The starting design was a 120-residue nanobody set against a DUF5675 domain-containing protein, with all three of its CDR loops reaching a surface made of strands and a helix. The structures and binding changes described here all came from computation, with nothing measured in the lab.

Target sequence: MELTLTRTTKRKGCTLGVLVVDGKEMCDTMEPTWRDLKKERKVKGCTAIPEGRYPVVITLSPKFGKWLPLLLNVPFFEGIRIHAGNLPADTEGCILVGEYNEETRQLECSTLYVRLLKQLIVEAKERGEGVWITVK

Starting nanobody: QLQLQESGPGLVKPSETLSLTCTVSGGSIGDILYRWGWIRQPPGKGLEWIGHILGGEITRYNPSLENRVTISVDTSKNQFSLKLSSVTAADTAVYYCARFGRRGDYFYHRGQGTLVTVSS

Modelled complex:
């Protein structure tokens, strides 16, 4: 199963994107500030992860007490997950998912979209498929 | 060859619930990445979006109707449904079921439509 996160809007304090699952658009995403890490240093808690292709697994998050998607082998980052949240302050590098509302500047239905994504990942793993995310 | 067909009563009394079913053929509504829903066209007016459902659970409704609308999915019958409560003469329209794009502001496939008249 191939996930594609395409970053569409780079704003001060947040990065918006679209998550595509096996060629089908699923939802909007929100991340911290995008930075060119070839030219500047990571700002702790305020930096979107580097572009790349990362394996995805479901593991228990000690922080959230929940089974969540985890991105592996992310340069300069540990513990990068896809999880629920509405605002840029809800992430320090993790990928938030939902429906972006331009009027409120918040993600909506985020918990439901995480549940949908987890179901898709679990089904892919049960078919014996690897799960990958391409961030670009 | 995705095909959608509306079914249900053509006449509904005021204050009652309008109930329609859409039967899908040539495709599966069990694909949780598709959005399924309803539009209507009152006599002499343009198309009005009613709402849609993604993954059998994530609903979006037209704000003007949202207190009266329920959309649900039955994957075992490859069907989805519309319930519109407390109808009035203003709810008389041709009703279409459809498969929608991600934002729900356009559709890829639409049924032929069914006229529902609200009348005493």
């Amino acid at each position: 199963m191939e996930l594609t996160l395409t970053r569409t809007t780079k704003r001060k304090g947040c990065t918006l994107g679209v998550l595509v699952v096996d060629g089908k658009e699923m939802c909007d995403t929100m991340e911290p500030t995008w930075r060119d890490l070839k030219k500047e240093r990571k700002v702790k808690g305020c930096t979107a992860i580097p572009e790349g292709r990362y394996p995805v697994v479901i593991t228990l998050s000690p922080k959230f007490g929940k089974w969540l998607p985890l991105l592996l082998n992310v340069p300069f980052f540990e513990g990068i997950r896809i999880h629920a949240g509405n605002l840029p302050a809800d992430t320090e590098g993790c990928i938030l998912v939902g429906e972006y509302n331009e009027e409120t500047r918040q993600l909506e239905c985020s918990t439901l979209y995480v549940r949908l994504l987890k179901q898709l990942i679990v089904e892919a793993k049960e078919r014996g498929e690897g799960v990958w995310i391409t961030v670009k | 060859q995705l095909q959608l067909q509306e079914s249900g009563p053509g006449l509904v009394k005021p204050s009652e619930t309008l109930s329609l079913t859409c039967t899908v053929s040539g495709g599966s509504i069990g694909d949780i990445l598709y959005r399924w829903g309803w539009i209507r066209q009152p006599p002499g007016k343009g198309l009005e979006w009613i709402g849609h459902i993604l993954g059998g659970e994530i609903t979006r409704y037209n704000p003007s109707l949202e207190n009266r609308v329920t959309i649900s999915v039955d994957t075992s019958k490859n069907q989805f449904s519309l319930k519109l409560s407390s109808v009035t003469a203003a709810d008389t329209a041709v009703y279409y079921c459809a498969r929608f794009g991600r934002r729900g502001d356009y559709f890829y496939h639409r049924g032929q439509g069914t006229l529902v008249t609200v009348s005493s």

Residues are numbered sequentially along each chain, without an antibody numbering scheme. The nanobody's I32 in CDR1, with L54, E57 and I58 in CDR2, covered the target helix around L112, Y113, R115, L116 and L120. In CDR1, L33 and R35 met the target strand at M26, while D31 paired with target K24. Binder arginines reached the acidic patches: R60 to target E99 and E108, and CDR3's R102 and R103 to the region of target E25 and D28.

## Mutant 1: Y34E/R102L

Y34E/R102L was predicted to stabilize the complex. Y34 had only grazed target K24, whereas E34 formed a salt bridge with it. L102 gave up the arginine's salt bridges to target E25 and D28, but still lay against E25 and C27 and added nonpolar contact with V18. Either swap could have supplied the gain. Both entered the template, the best design so far and the base for further swaps.

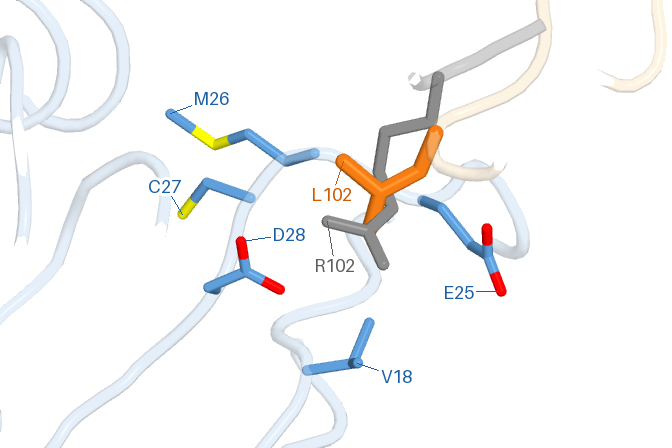
R102L beside target V18, E25, C27 and D28, with the old side chain gray, the new one orange and target residues blue. The close-ups each come from a single predicted structure, whose polar contacts are dashed; the text counts only contacts that most of the models share.

## Mutant 2: D31Q

With D31Q, predicted binding was essentially unchanged, and the template kept D31. The neutral glutamine lost the aspartate's salt bridge to target K24 and found no lasting partner. Binder E34 also paired with that lysine, which may have made D31 dispensable.

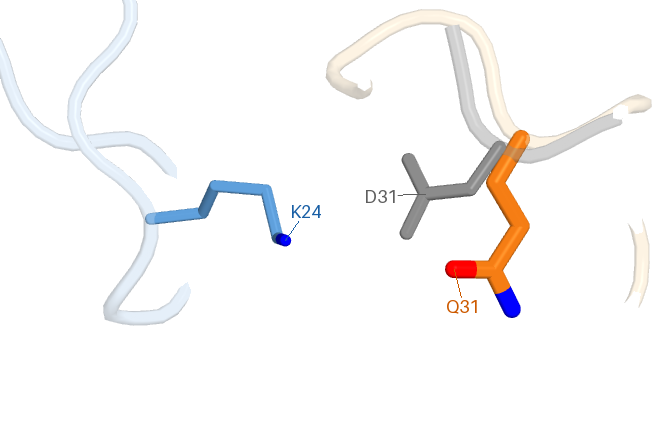
D31Q near target K24.

## Mutant 3: E34D

E34D ranked about level with the template and was not adopted. Aspartate is one carbon shorter than glutamate, yet it still formed the salt bridge to target K24, suggesting that either acid had enough reach.

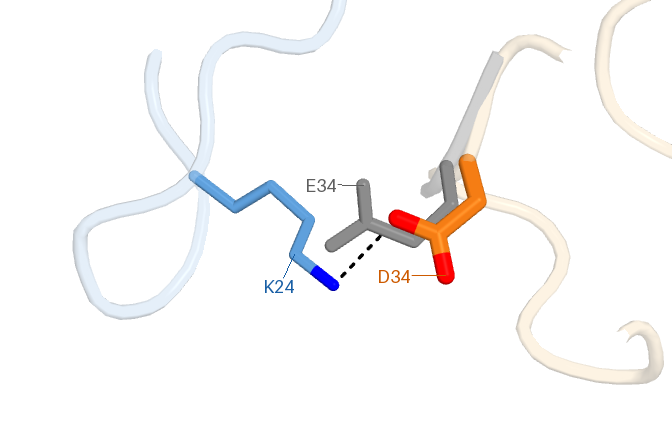
E34D near target K24.

## Mutant 4: R35L

The calculation strongly disfavored R35L. The arginine had hydrogen-bonded to the backbone of target E25 and M26 and to Y113, linking strand and helix. A leucine side chain cannot make such bonds, a plausible reason for the drop, although the mutant could not be placed reliably enough to inspect its contacts.

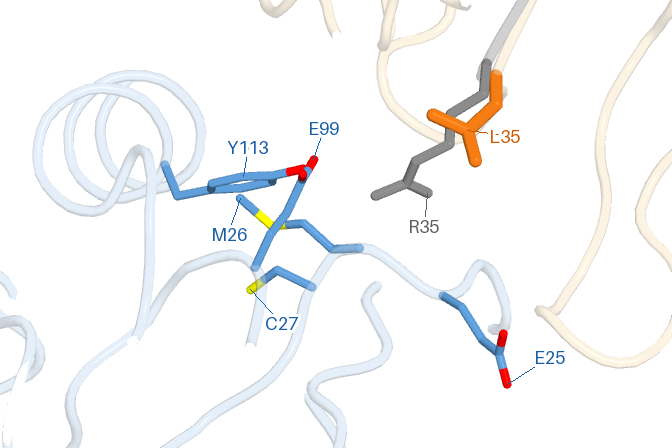
R35L laid onto the template's pose, near target E25, M26 and Y113.

## Mutant 5: I32L

I32L improved predicted binding and joined the template. Both side chains rested against L116, Q119 and L120 on the target helix, while binder R60 lost its packing against target E108. The contacts alone did not explain the gain. Leucine branches farther from the backbone than isoleucine and may simply have fitted this surface better.

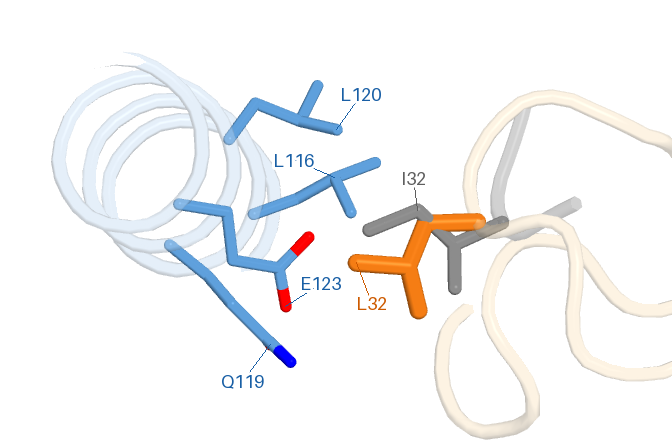
I32L beside target L116, Q119, L120 and E123.

## Mutant 6: I29T/R60K/Y106E/F107V

I29T/R60K/Y106E/F107V ranked better, and all four swaps were carried forward. The interface offered no clear reason. K60 only brushed target E99, where R60 had made a salt bridge, and E106 brought a negative charge close to target E25, normally an unfavorable pairing. Binder positions 29 and 107 had no persistent target contact before or after, and no single swap could be credited.

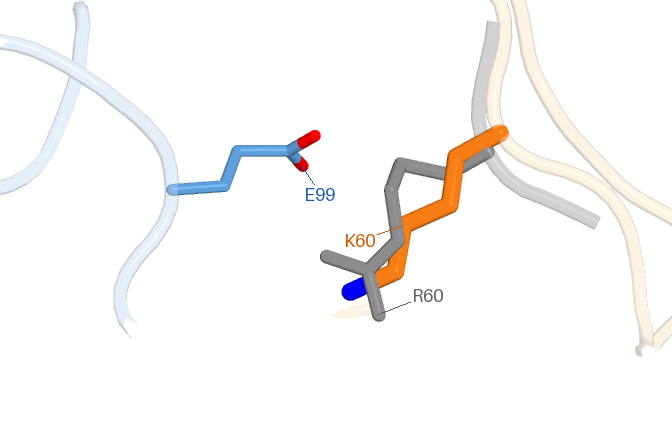
R60K near target E99.

## Mutant 7: R35F/E57V

R35F/E57V was predicted to destabilize the complex greatly. F35 lost the hydrogen bonds to target E25, M26 and Y113, and V57 traded a salt bridge with target R115 for glancing contact with L112 and R115. Binder L102 also slipped off target V18 and C27. New salt bridges, from binder K60 to target E99 and binder R103 to target E25, apparently did not compensate.

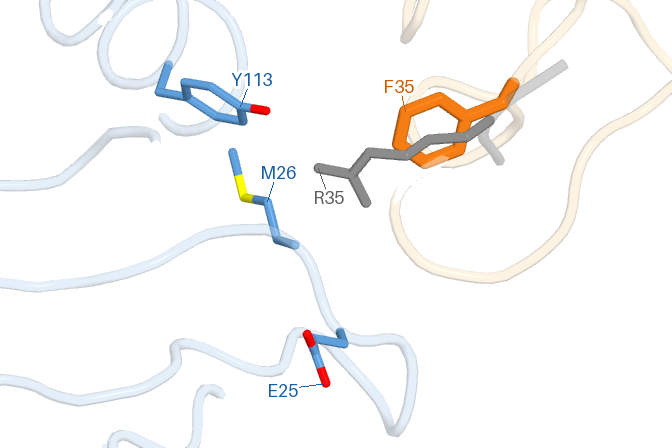
R35F beside target E25, M26 and Y113.

## Mutant 8: G30A/L54I/E57V/D105G

Predicted binding was reduced for G30A/L54I/E57V/D105G. L54 had sat against target Y113 and L116, but I54 merely skimmed them, and V57 lost the salt bridge to target R115. Binder positions 30 and 105 stayed out of contact. Elsewhere, binder R35 lost its bond to the target E25 backbone, while K60 paired with target E99. The cost could not be assigned to any one swap.

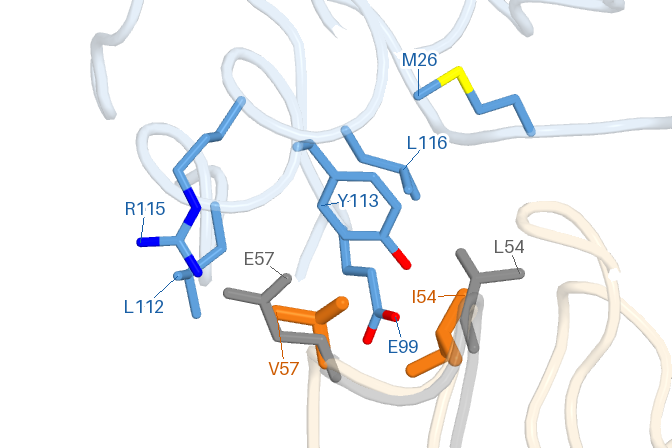
L54I and E57V near target L112, Y113, R115 and L116.

## Mutant 9: R35F/E57V/F100V/D105G

R35F/E57V/F100V/D105G ranked about the same as the template, which was retained. The hydrogen bonds of binder R35 and the salt bridge of E57 disappeared, as in mutant 7, yet the large penalty did not follow. Neither V100 nor G105 engaged the target, so the contacts left this recovery unexplained. The added pair may have changed the shape or flexibility of CDR3.

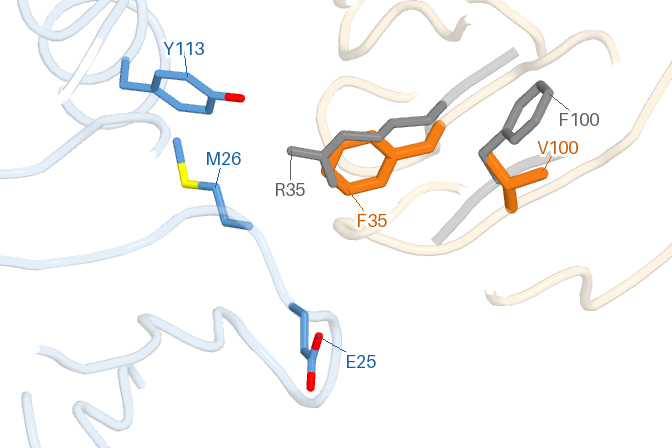
R35F and F100V, shown with target E25, M26 and Y113.

## Mutant 10: L32Q/L33E

L32Q/L33E ranked far worse and gave no trustworthy binding geometry. In the template, L32 covered target L116, Q119 and L120, while L33 nestled among V21, K24, M26 and L120. Polar and charged groups are costly to pull out of water, so this pair probably suited the largely hydrophobic patch poorly.

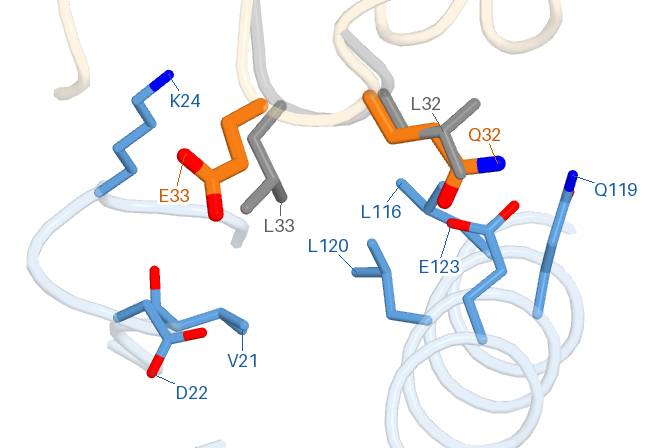
L32Q and L33E near target V21, K24, L116, Q119 and L120.

## Mutant 11: R35K

R35K was disfavored by the calculation. Lysine kept the positive charge but made no steady contact, and binder D31 and E34 both lost their salt bridges to target K24. Charge alone therefore seemed insufficient. Arginine's flat guanidinium group can donate hydrogen bonds across a wider span, which probably helped it reach both the target backbone and Y113.

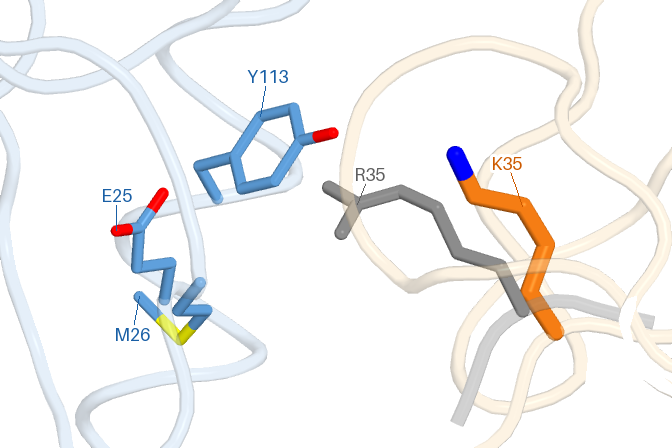
R35K beside target E25, M26 and Y113.

## Mutant 12: G104P

G104P was predicted to stabilize the complex and became part of the template. Neither residue made lasting contact with the target, although binder K60 gained a salt bridge to target E99. Proline restricts a backbone that glycine leaves flexible, so it may have held CDR3 in a useful shape.

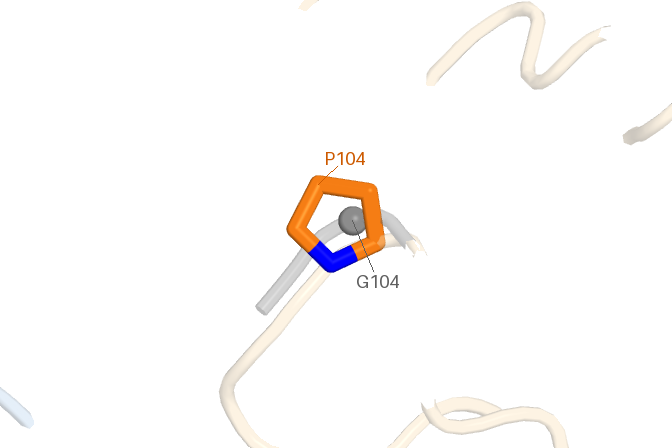
G104P, with no target residue close enough to be drawn.

## Mutant 13: I58K

I58K reduced predicted binding. The isoleucine had lain against target L112, Y113 and L116, whereas lysine reached C109 and L112. Binder R35 also lost its hydrogen bond to target Y113, and L54 came away from target L116. A charged side chain was probably a poor match for this nonpolar face of the helix.

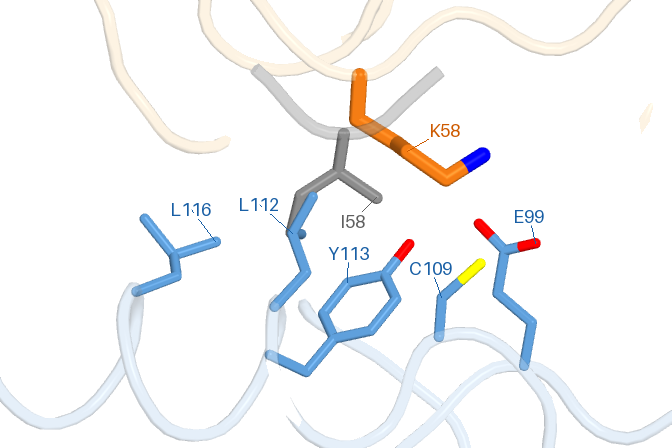
I58K beside target C109, L112, Y113 and L116.

## Mutant 14: L54G

The calculation was roughly indifferent to L54G, so L54 stayed. Glycine gave up contact with target Y113 and L116, and binder R35, E57 and I58 lost their respective links to target Y113, R115 and L116. The contacts did not reveal why these losses cost so little, a reminder that a residue can touch the target without being essential.

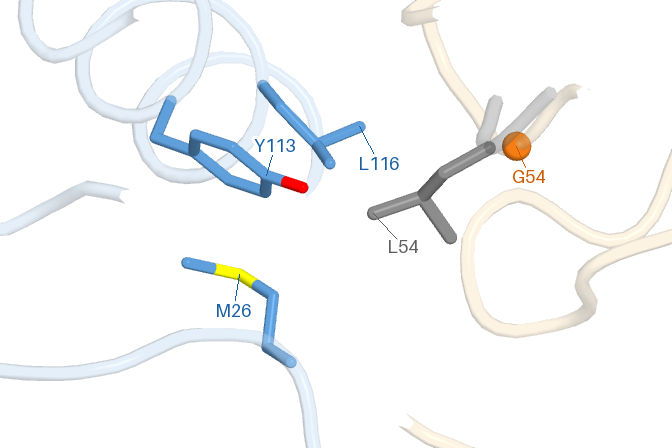
L54G near target M26, Y113 and L116.

## Mutant 15: L32V/E57T/K60Y/L102T

Predicted binding fell sharply with L32V/E57T/K60Y/L102T, and no reliable placement emerged. The swaps shortened the leucines facing the target's helix and strands and removed the charges that had paired with target R115 and E99. Any of these losses, or their sum, could have been responsible.

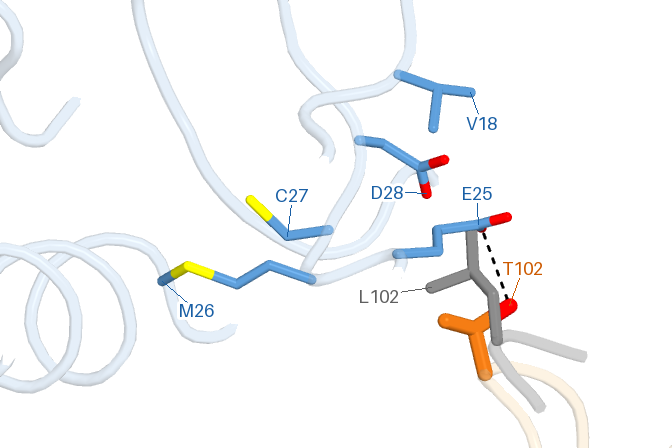
L102T near target V18, E25, C27 and D28.

## Mutant 16: L102V

L102V ranked worse. Leucine had spanned target V18, E25 and C27, but the shorter valine reached only E25. Binder R103 also lost its salt bridge to target D28, and R35 its bond to the target E25 backbone. Since valine is also hydrophobic, reach and shape appeared to matter here.

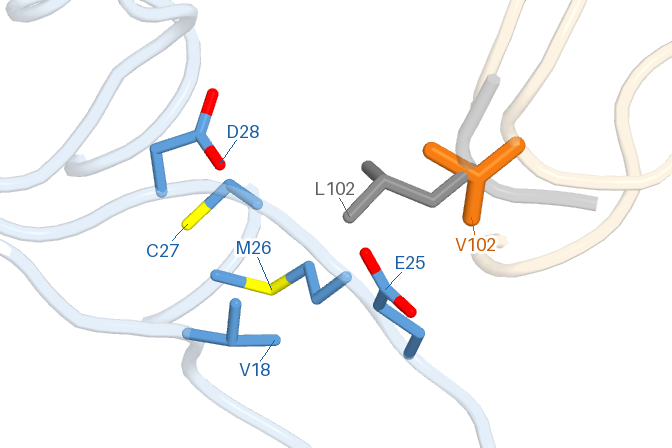
L102V near target V18, E25, C27 and D28.

## Mutant 17: E57F

The calculation favored E57F, and the template took it up. Glutamate had offered a salt bridge to target R115, while phenylalanine lay across L112, R115 and L116. Covering this part of the helix with a broad ring seemed worth more than the charge pair. The smaller valine, tried only alongside other swaps, had at most grazed it.

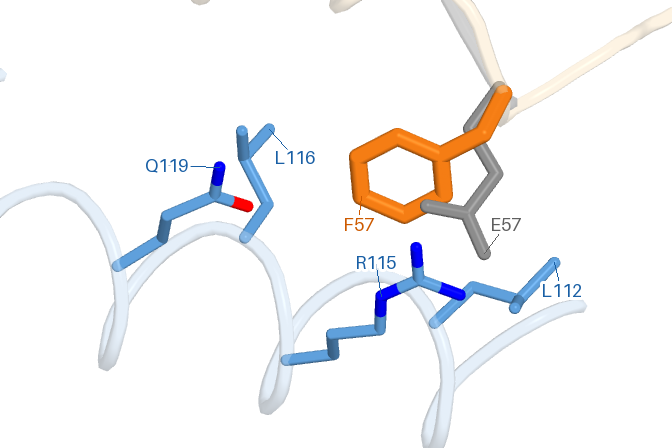
E57F beside target L112, R115, L116 and Q119.

## Mutant 18: F57Y

F57Y left predicted binding about where it was, and F57 was retained. Tyrosine covered the same target residues, L112, R115 and L116, and added a hydrogen bond to the L116 backbone. That bond may only have repaid the cost of taking the hydroxyl out of water.

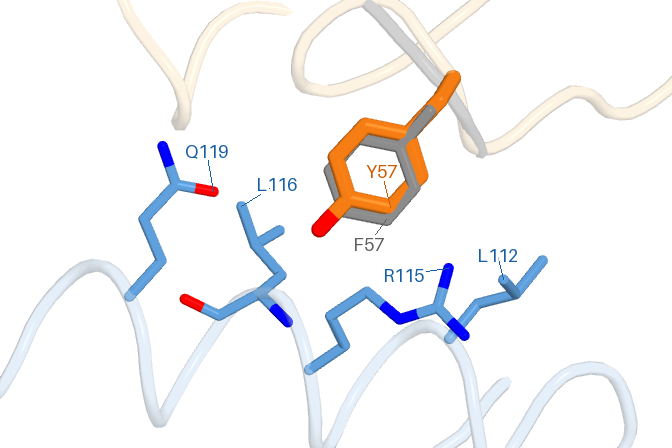
F57Y beside target L112, R115, L116 and Q119.

## The best design and what the target wants

Mutant 17 was the best overall, with a confidently modelled interface and far better predicted binding than the start. It carried I29T/I32L/Y34E/E57F/R60K/R102L/G104P/Y106E/F107V.

Final nanobody: QLQLQESGPGLVKPSETLSLTCTVSGGSTGDLLERWGWIRQPPGKGLEWIGHILGGFITKYNPSLENRVTISVDTSKNQFSLKLSSVTAADTAVYYCARFGLRPDEVYHRGQGTLVTVSS

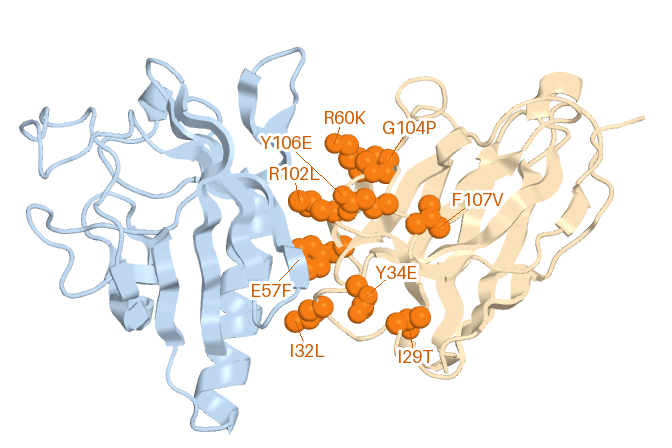
The final complex, with the target pale blue, the binder pale orange and side chains that differ from the start as orange spheres.

The predictions favored hydrophobic cover for both the target's helix and its strands: leucines at binder positions 32 and 33, an aromatic ring at 57, isoleucine at 58, and the reach of leucine at 102. Between these surfaces, they preferred arginine at 35, hydrogen-bonded to the target backbone and Y113. Away from direct contact, proline at 104 ranked above glycine.

Other positions were more forgiving. Either acid at binder position 34 paired with target K24, and D31 and L54 could each be replaced with little predicted effect. Binder K60 and R103 supplied salt bridges to target E99 and D28, though neither was tested alone.

The calculations argued against making binder positions 32 and 33 polar together, putting lysine at 58, or shortening L102. Replacing R35 was also risky: it was tolerated in one combination with CDR3 swaps, but every other mutant lacking it ranked worse, even when the positive charge was kept.